The starting design was a 124-residue nanobody against FlaR, a DNA topology modulation protein from Bacillaceae. It sat with its long CDR3 loop laid along a target strand and its framework resting against a neighbouring helix. Every structure and outcome described here was computed by a prediction model, and no binding was measured.

Target sequence: MNKTPKRIHIVGSVGSGKTTLAREISSKLGIPYYELDNVVWIRDESGDIRRTDQERERCLNSIMQSESWITEGVHTADWASPCFHLADLTYFRKKSPSSSM

Starting nanobody, numbered sequentially rather than by an antibody scheme: QVQLQESGGGLVQAGESLRLSCAASGGTFSIYEMGWFRQAPGKEREFVASINRNGRITYAMDFVKGRFTISRDNSKNTLYLQMNSLKPEDTAVYYCAAWVEIPLDDGVLYAKYWGQGTQVTVSS

Co-folded model of the target and the binder:
Amino acid sequence: MNKTPKRIHIVGSVGSGKTTLAREISSKLGIPYYELDNVVWIRDESGDIRRTDQERERCLNSIMQSESWITEGVHTADWASPCFHLADLTYFRKKSPSSSM
Amino acid sequence: QVQLQESGGGLVQAGESLRLSCAASGGTFSIYEMGWFRQAPGKEREFVASINRNGRITYAMDFVKGRFTISRDNSKNTLYLQMNSLKPEDTAVYYCAAWVEIPLDDGVLYAKYWGQGTQVTVSS
């Protein structure tokens, strides 16, 4: 039985195209994607609110309990390690080369 | 595609030893980095130890160092975890994993394959 990867983690620096890649994979596979920045921050009209460490852990855990997920971020810290450890596929993305004129 | 099957788990008393085995089939065993992970009830799966294809070993956290020994036998397509001086906190489902690093023009891809797990229970 052939299996499509269900748990995918994408790591890349700012400007590496990781969010665009996560969105594209999500669309092709029908799997929800999550930006780790949105696990750290609650997006609010009056300004972003940083979660406590406990709230962040709970938020990440709720994502990790799903059958399938795509996560993307710059984070390699210990709190984000479940993304690498539980993933079927981890992609470390290089920054795109600068455009040349 | 590699398939992995763990064995050797069971119920033991604190202070005793177990040896876990992970049999690999359906692929070329020698190209994979391999490792052991564990998942206690209600916790995330966590890294225990790995051994790359050249025999280089990495252990998680100092608390498992000195009690657990990872090894591989490429002639038998088998990964081992020798667990000594077991403690109740070592109770978990233990999973074998195998992965390969694939260099790409725009990055590096890690593809990981999992076994089904073997239960280790350590009573006090």
């Amino acid at each position: 039985m052939n299996k499509t990867p269900k748990r995918i983690h994408i790591v890349g620096s700012v400007g590496s195209g990781k969010t665009t890649l996560a969105r594209e994979i999500s669309s092709k596979l029908g799997i929800p994607y999550y930006e780790l920045d949105n696990v750290v921050w609650i997006r609010d009209e009056s300004g972003d609110i940083r979660r406590t460490d406990q709230e962040r852990e709970r938020c990440l855990n709720s994502i990790m309990q799903s059958e399938s997920w795509i996560t993307e971020g710059v984070h390699t810290a210990d709190w984000a390690s479940p993304c690498f450890h539980l993933a079927d596929l981890t992609y470390f993305r290089k920054k795109s080369p600068s455009s040349s004129m | 595609q590699v398939q992995l099957q763990e064995s050797g788990g069971g119920l033991v008393q604190a202070g005793e030893s177990l040896r876990l085995s992970c049999a690999a089939s359906g692929g070329t065993f020698s190209i994979y980095e391999m490792g052991w992970f564990r998942q206690a009830p209600g916790k995330e799966r966590e890294f225990v130890a790995s051994i790359n294809r050249n025999g280089r070993i990495t252990y998680a956290m100092d608390f498992v160092k000195g009690r657990f020994t990872i090894s591989r036998d490429n002639s038998k397509n088998t990964l081992y975890l020798q667990m000594n001086s077991l403690k109740p906190e070592d109770t978990a489902v233990y999973y074998c994993a195998a992965w390969v690093e694939i260099p790409l023009d725009d990055g590096v891809l890690y593809a990981k394959y999992w076994g089904q797990g073997t239960q280790v229970t350590v009573s006090s």

CDR3 paired with the target much like an extra beta strand. Binder residues Asp106, Val108, Tyr110 and Lys112 made backbone hydrogen bonds with target Lys94, Phe92, Thr90 and Asp88, respectively. Among the binder's side chains, Leu104 and Leu109 lay against target Tyr91, and Asp106 formed a salt bridge with target Arg93. From the framework, Phe37 and Phe47 met the target helix at His85, while Arg45 met it at Leu86.

## Variant 1: Gly107Leu

The CDR3 mutation Gly107Leu was predicted to bind far worse than the start. Glycine had only grazed the target from Tyr91 to Lys94, and with leucine the nanobody could no longer be placed reliably. A bulky side chain may not fit where the two backbones run so close.

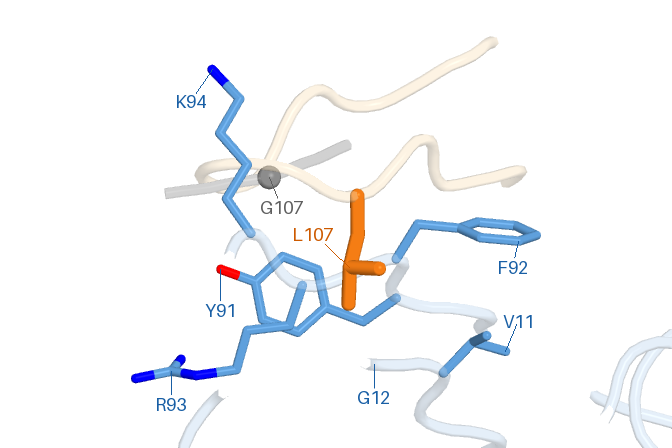
Gly107Leu is overlaid on the earlier pose near target Tyr91 to Lys94, with the old side chain gray, the new one orange and target residues blue. Dashes in these pictures mark polar contacts in a single prediction; only those that persist from model to model count as bonds in the text.

## Variant 2: Leu109Trp + Tyr110Asn

Computed binding fell steeply with Leu109Trp + Tyr110Asn. In CDR3, Leu109 had nestled against target Leu89 and Tyr91, and Tyr110 against target Phe92. The variant had no dependable pose. Either enlarging the leucine or removing the tyrosine ring could have spoiled the fit to this hydrophobic stretch.

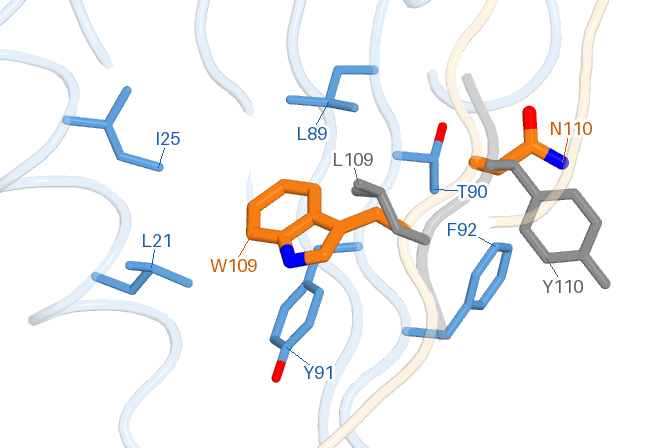
Leu109Trp + Tyr110Asn is shown with target Leu89, Thr90, Tyr91 and Phe92.

## Variant 3: Asp105Asn + Tyr110Asp

Asp105Asn + Tyr110Asp, both in CDR3, ranked far lower than the start, and its placement was uncertain. Asp105 had made no lasting contact, so suspicion falls on putting a charge where Tyr110 had covered target Phe92, although the pair cannot separate the two effects.

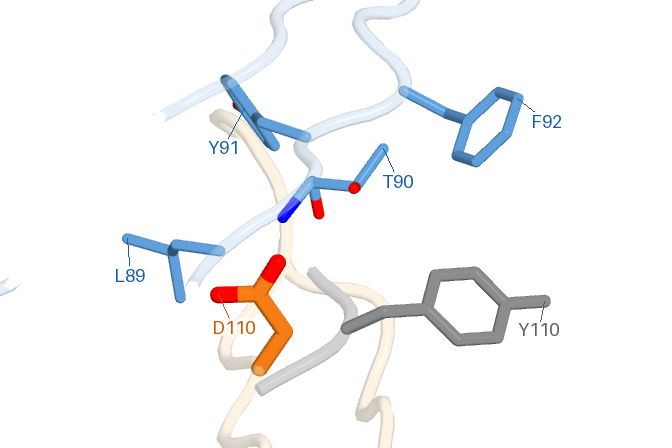
Tyr110Asp is overlaid on the earlier pose beside target Thr90 and Phe92.

## Variant 4: Leu109Ile

Leu109Ile was predicted to be harmful. Isoleucine still touched target Leu89 and Tyr91, and binder Lys112 even gained hydrogen bonds to the backbone of target Phe84 and His85. The contacts do not explain the decline, though branching nearer the backbone may fit less comfortably.

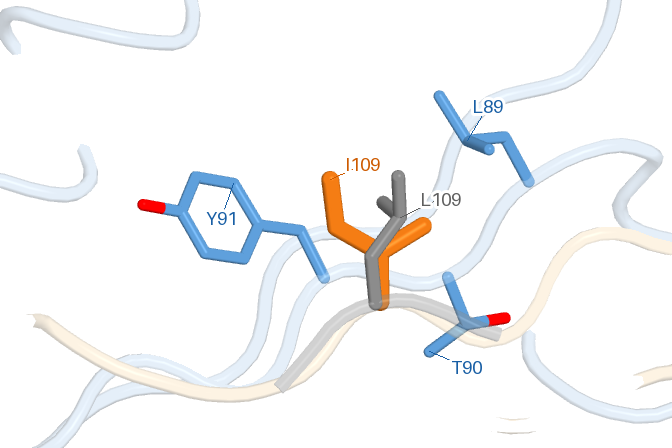
Leu109Ile is shown with target Leu89, Thr90 and Tyr91.

## Variant 5: Leu104Glu + Gly107Ser

With Leu104Glu + Gly107Ser in CDR3, computed binding dropped sharply and no convincing pose remained. Glutamate is a poor substitute for a leucine lying on the ring of target Tyr91, and serine added a side chain close to the target strand. Either could be responsible.

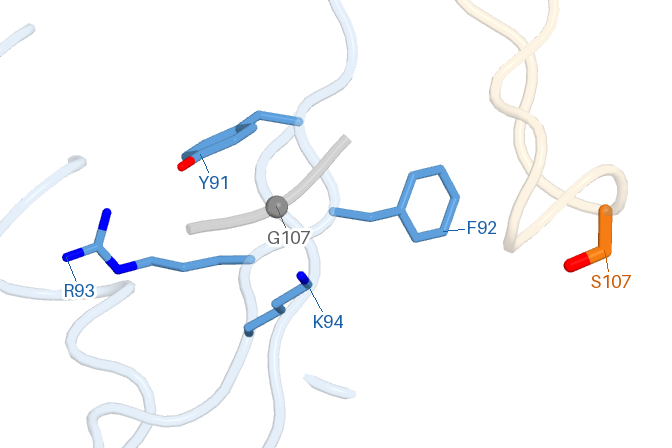
Gly107Ser is overlaid on the earlier pose near target Tyr91 to Lys94.

## Variant 6: Gly107Ala

Gly107Ala ranked lower than the start. Even an added methyl group beside target Tyr91 to Lys94 left the pose in doubt. Together with the leucine and serine variants, this suggests that the loop needs glycine's small size or its freedom to adopt unusual backbone angles.

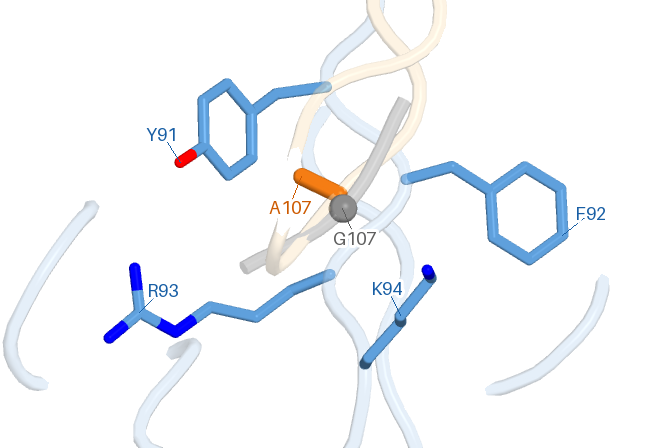
Gly107Ala is shown beside target Tyr91, Phe92, Arg93 and Lys94.

## Variant 7: Tyr110Gln

The Tyr110Gln variant was predicted to bind worse, and it did not dock reliably. Glutamine could in principle keep the backbone bond to target Thr90, so the likelier loss was the aromatic ring against target Phe92. That reading also fits the variants with asparagine or aspartate here.

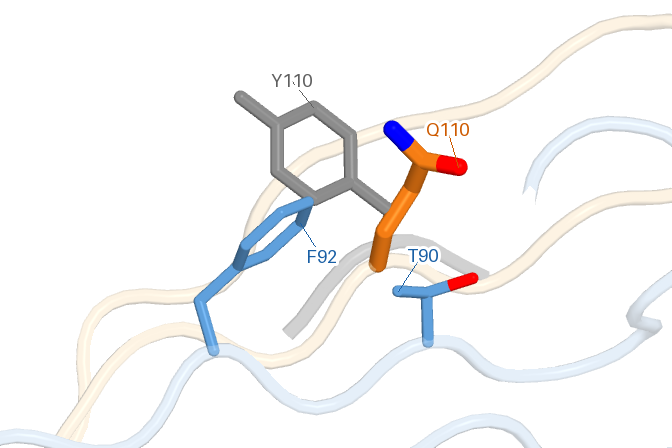
Tyr110Gln is shown with target Thr90 and Phe92.

## Variant 8: Leu109Asp

Leu109Asp was predicted to be very harmful, leaving the start as the best design so far. Leucine's contacts with target Leu89 and Tyr91 gave way to an unresolved pose, probably because burying a carboxylate against nonpolar side chains strips away its water without compensation.

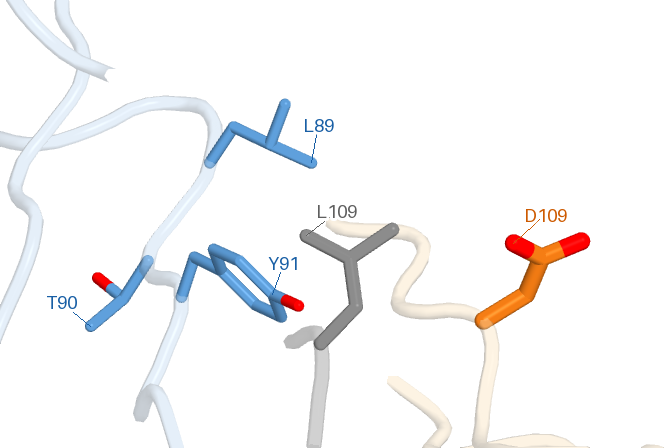
Leu109Asp is overlaid on the earlier pose by target Leu89 and Tyr91.

## Variant 9: Pro103Arg

Computed binding went up with Pro103Arg, and the mutation was kept. Neither residue at this CDR3 position held a steady contact with the target. Elsewhere, binder Glu33 and Ser50 gained hydrogen bonds to target His85, and binder Glu44 a salt bridge to target Arg7, while framework Phe37 and Arg45 let go of the helix. The effect appears to have been indirect.

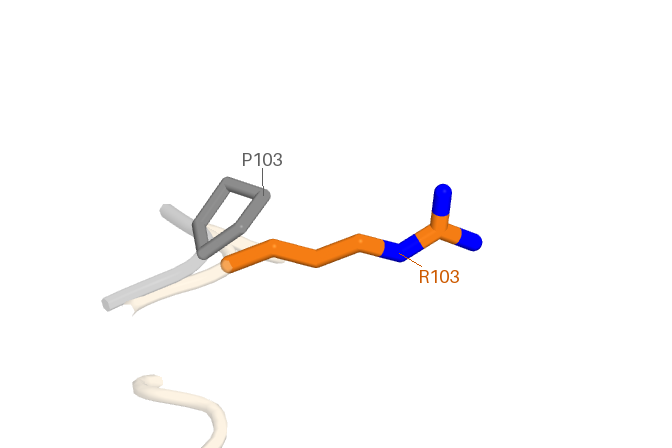
Pro103Arg is shown with no target residue near enough to draw.

## Variant 10: Thr58Tyr

Thr58Tyr, in CDR2, ranked higher and joined Pro103Arg in the best design so far. Threonine had touched target His85, whereas tyrosine reached both His85 and Ser81. Those residues lie one helical turn apart, and the larger ring plausibly covered more of that face.

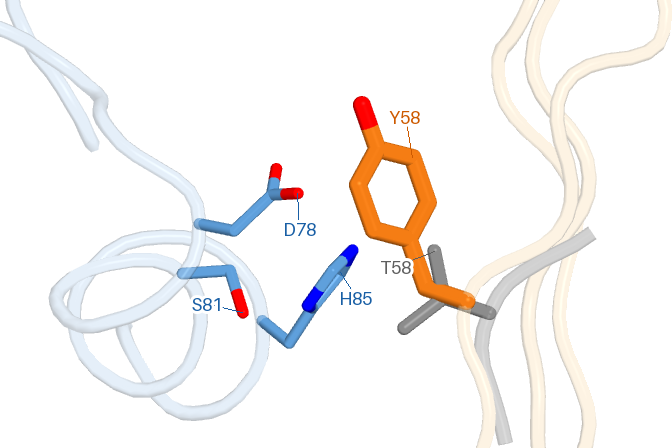
Thr58Tyr is shown with target Asp78, Ser81 and His85.

## Variant 11: Ala111Val

Ala111Val, in CDR3, was predicted to bind far worse than the best design so far. Alanine had only brushed target Asp88 and Leu89. Valine settled against Leu89, but the nanobody shifted. Binder Glu33 and Ser50 lost their hydrogen bonds to target His85, and framework Phe37 and Arg45 returned to the helix, with Arg45 near the like-charged target Arg7. The shift may have cost more than the local packing gained.

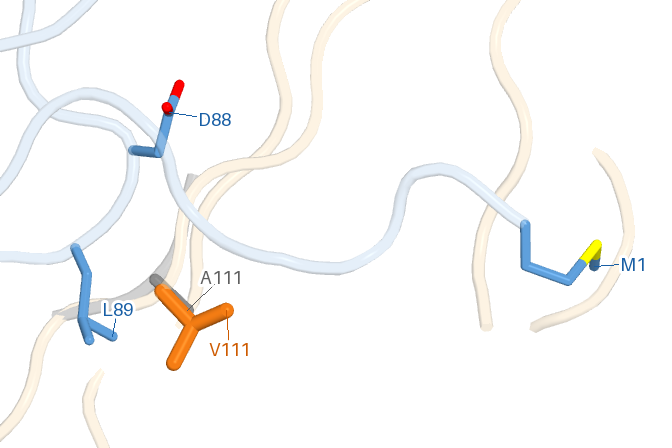
Ala111Val is shown with target Met1, Asp88 and Leu89.

## Variant 12: Arg56Ser + Lys112Leu

Arg56Ser + Lys112Leu ranked far lower and yielded no trustworthy pose. Arg56 in CDR2 had formed a salt bridge with target Asp78, while Lys112 in CDR3 had donated hydrogen bonds to the backbone of target His85 and Ala87. Serine lacks the charge and leucine's side chain cannot hydrogen bond, so either loss may have mattered.

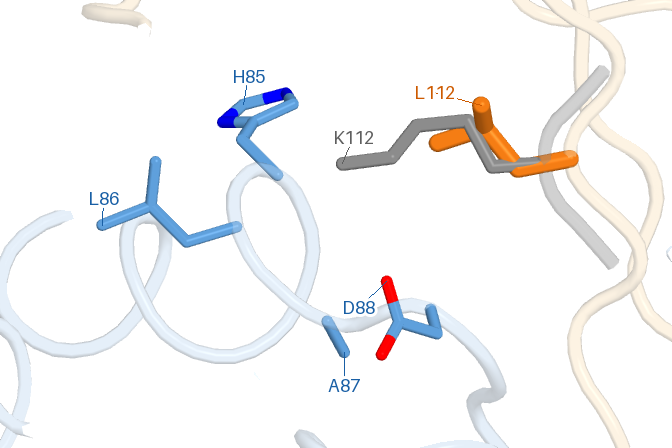
Lys112Leu is overlaid on the earlier pose near target His85 to Asp88.

## Variant 13: Phe29Ser + Ala111Val

Phe29Ser + Ala111Val was predicted to be helpful, and both mutations were carried forward. Valine again made firmer contact than alanine with target Leu89, this time without the loss of hydrogen bonds to target His85. Position 29 in CDR1 had no persistent contact before or after, but binder Tyr32 now met target Phe84, and binder Tyr110 leaned on target Thr90. Since valine alone was predicted to be very harmful, serine may have let the nanobody accommodate it. Phe29Ser was never tried alone.

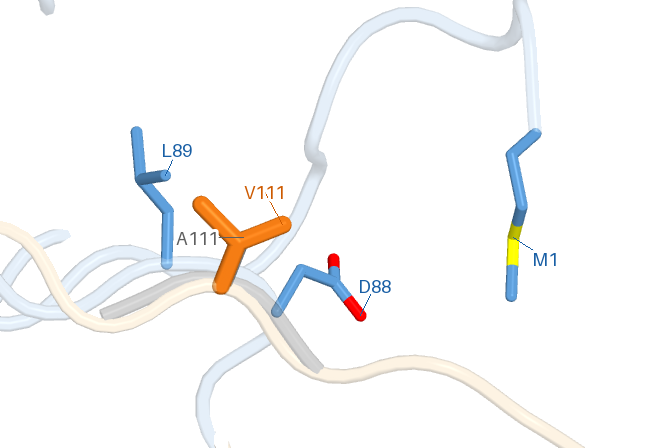
Ala111Val is shown beside target Met1, Asp88 and Leu89.

## Variant 14: Asp106Lys

Computed binding was about unchanged by Asp106Lys in CDR3, which was not kept. Lysine lost aspartate's side-chain hydrogen bond to target Tyr91 and put a positive charge near target Arg93, but the backbone bonds to target Tyr91 and Lys94 survived. The original salt bridge had already gone, so this position seems to have contributed mainly through its backbone.

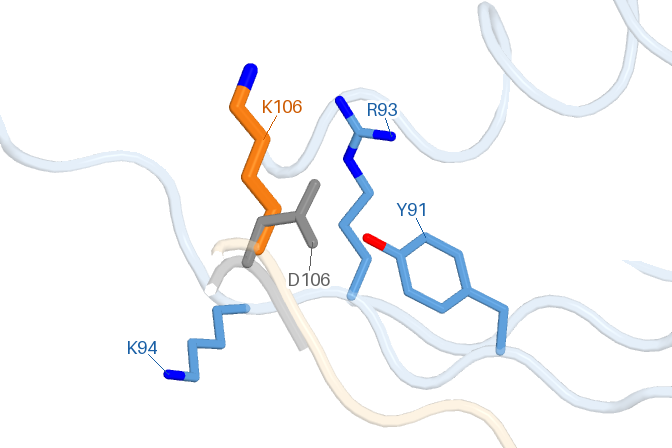
Asp106Lys is shown with target Tyr91, Arg93 and Lys94.

## Variant 15: Ser50Tyr + Val111Thr

Ser50Tyr + Val111Thr ranked far below the best design so far. In CDR2, Tyr50 traded serine's hydrogen bond to target His85 for packing, while in CDR3 the more polar Thr111 only skimmed target Asp88 and Leu89. Binder Tyr58 also lost its hold on the helix, and binder Trp99 its hydrogen bond to the backbone of target Phe84. Crowding around His85 and weaker hydrophobic contact at Leu89 are both plausible causes.

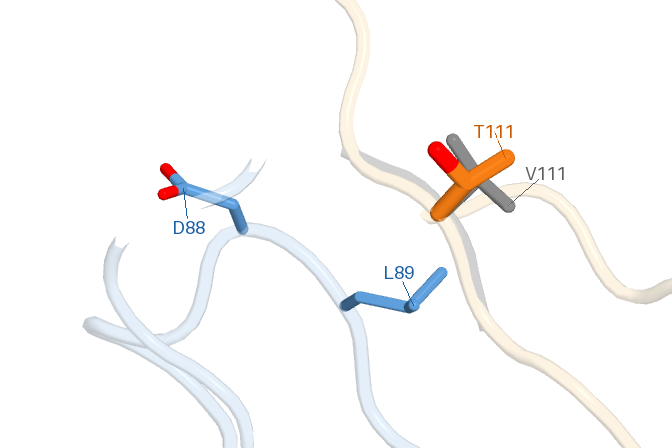
Val111Thr is shown with target Asp88 and Leu89.

## Variant 16: Arg103Pro + Lys112Arg

Arg103Pro + Lys112Arg was predicted to be harmless, ranking about level, and was not adopted. Arg112 preserved lysine's bonds to the target backbone, adding a hydrogen bond to that of Leu86 and a salt bridge with target Asp88. Position 103 still had no stable contact, and binder Trp99 lost its hydrogen bond to target Phe84. The two CDR3 mutations may have offset each other, or both may have mattered little.

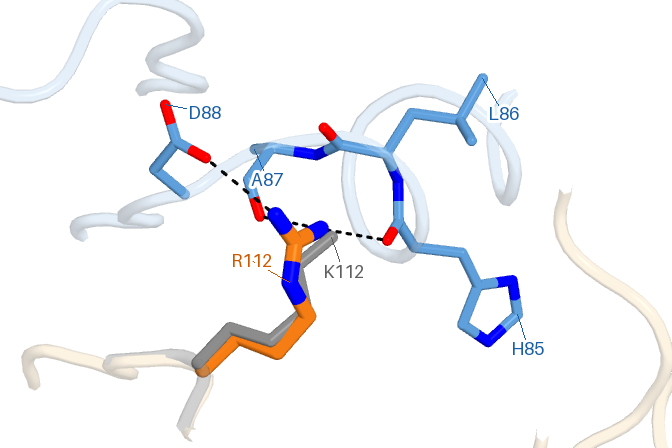
Lys112Arg is shown with target His85, Leu86, Ala87 and Asp88.

## What the predictions favor

The best design overall was variant 13, carrying Phe29Ser + Thr58Tyr + Pro103Arg + Ala111Val. It ranked far higher than the start, and its interface was predicted with confidence.

Final sequence: QVQLQESGGGLVQAGESLRLSCAASGGTSSIYEMGWFRQAPGKEREFVASINRNGRIYYAMDFVKGRFTISRDNSKNTLYLQMNSLKPEDTAVYYCAAWVEIRLDDGVLYVKYWGQGTQVTVSS

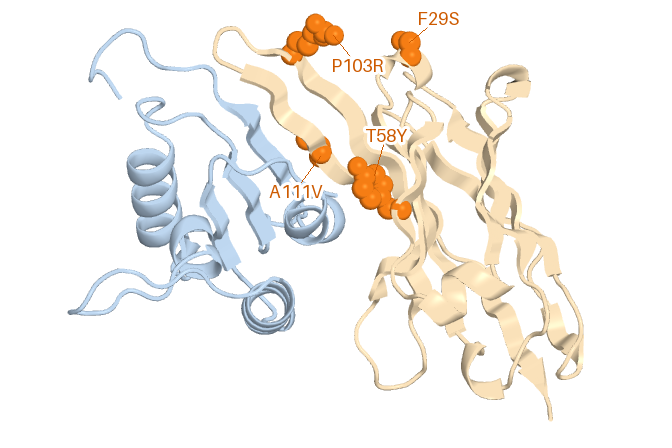
The whole final complex is shown with the target pale blue, the binder pale orange and the side chains that differ from the start as orange spheres.

Along FlaR's strand, the predictions favor a CDR3 that pairs its backbone through binder positions 106, 108, 110 and 112. They prefer glycine at 107, leucine at 109 against target Leu89 and Tyr91, and an aromatic ring at 110 against target Phe92. Position 112 appears to suit a long, positive hydrogen-bond donor, while 106 tolerated either charge.

On the helix, they favor surrounding target His85 with polar partners, binder Glu33 and Ser50, and with the rings of binder Phe47, Tyr58 and Trp99. Binder Tyr32 against target Phe84 and binder Arg56 opposite target Asp78 extend that patch.

The predictions argue against adding a side chain at binder position 107, putting a charge at 109 or replacing the ring at 110 with a polar group. Bulk at 50 and charge at 104 are suspect, though each was tried only in a pair. Valine at 111 was favored only alongside serine at 29, so extra packing on the strand seems worthwhile only when the contacts on the helix survive.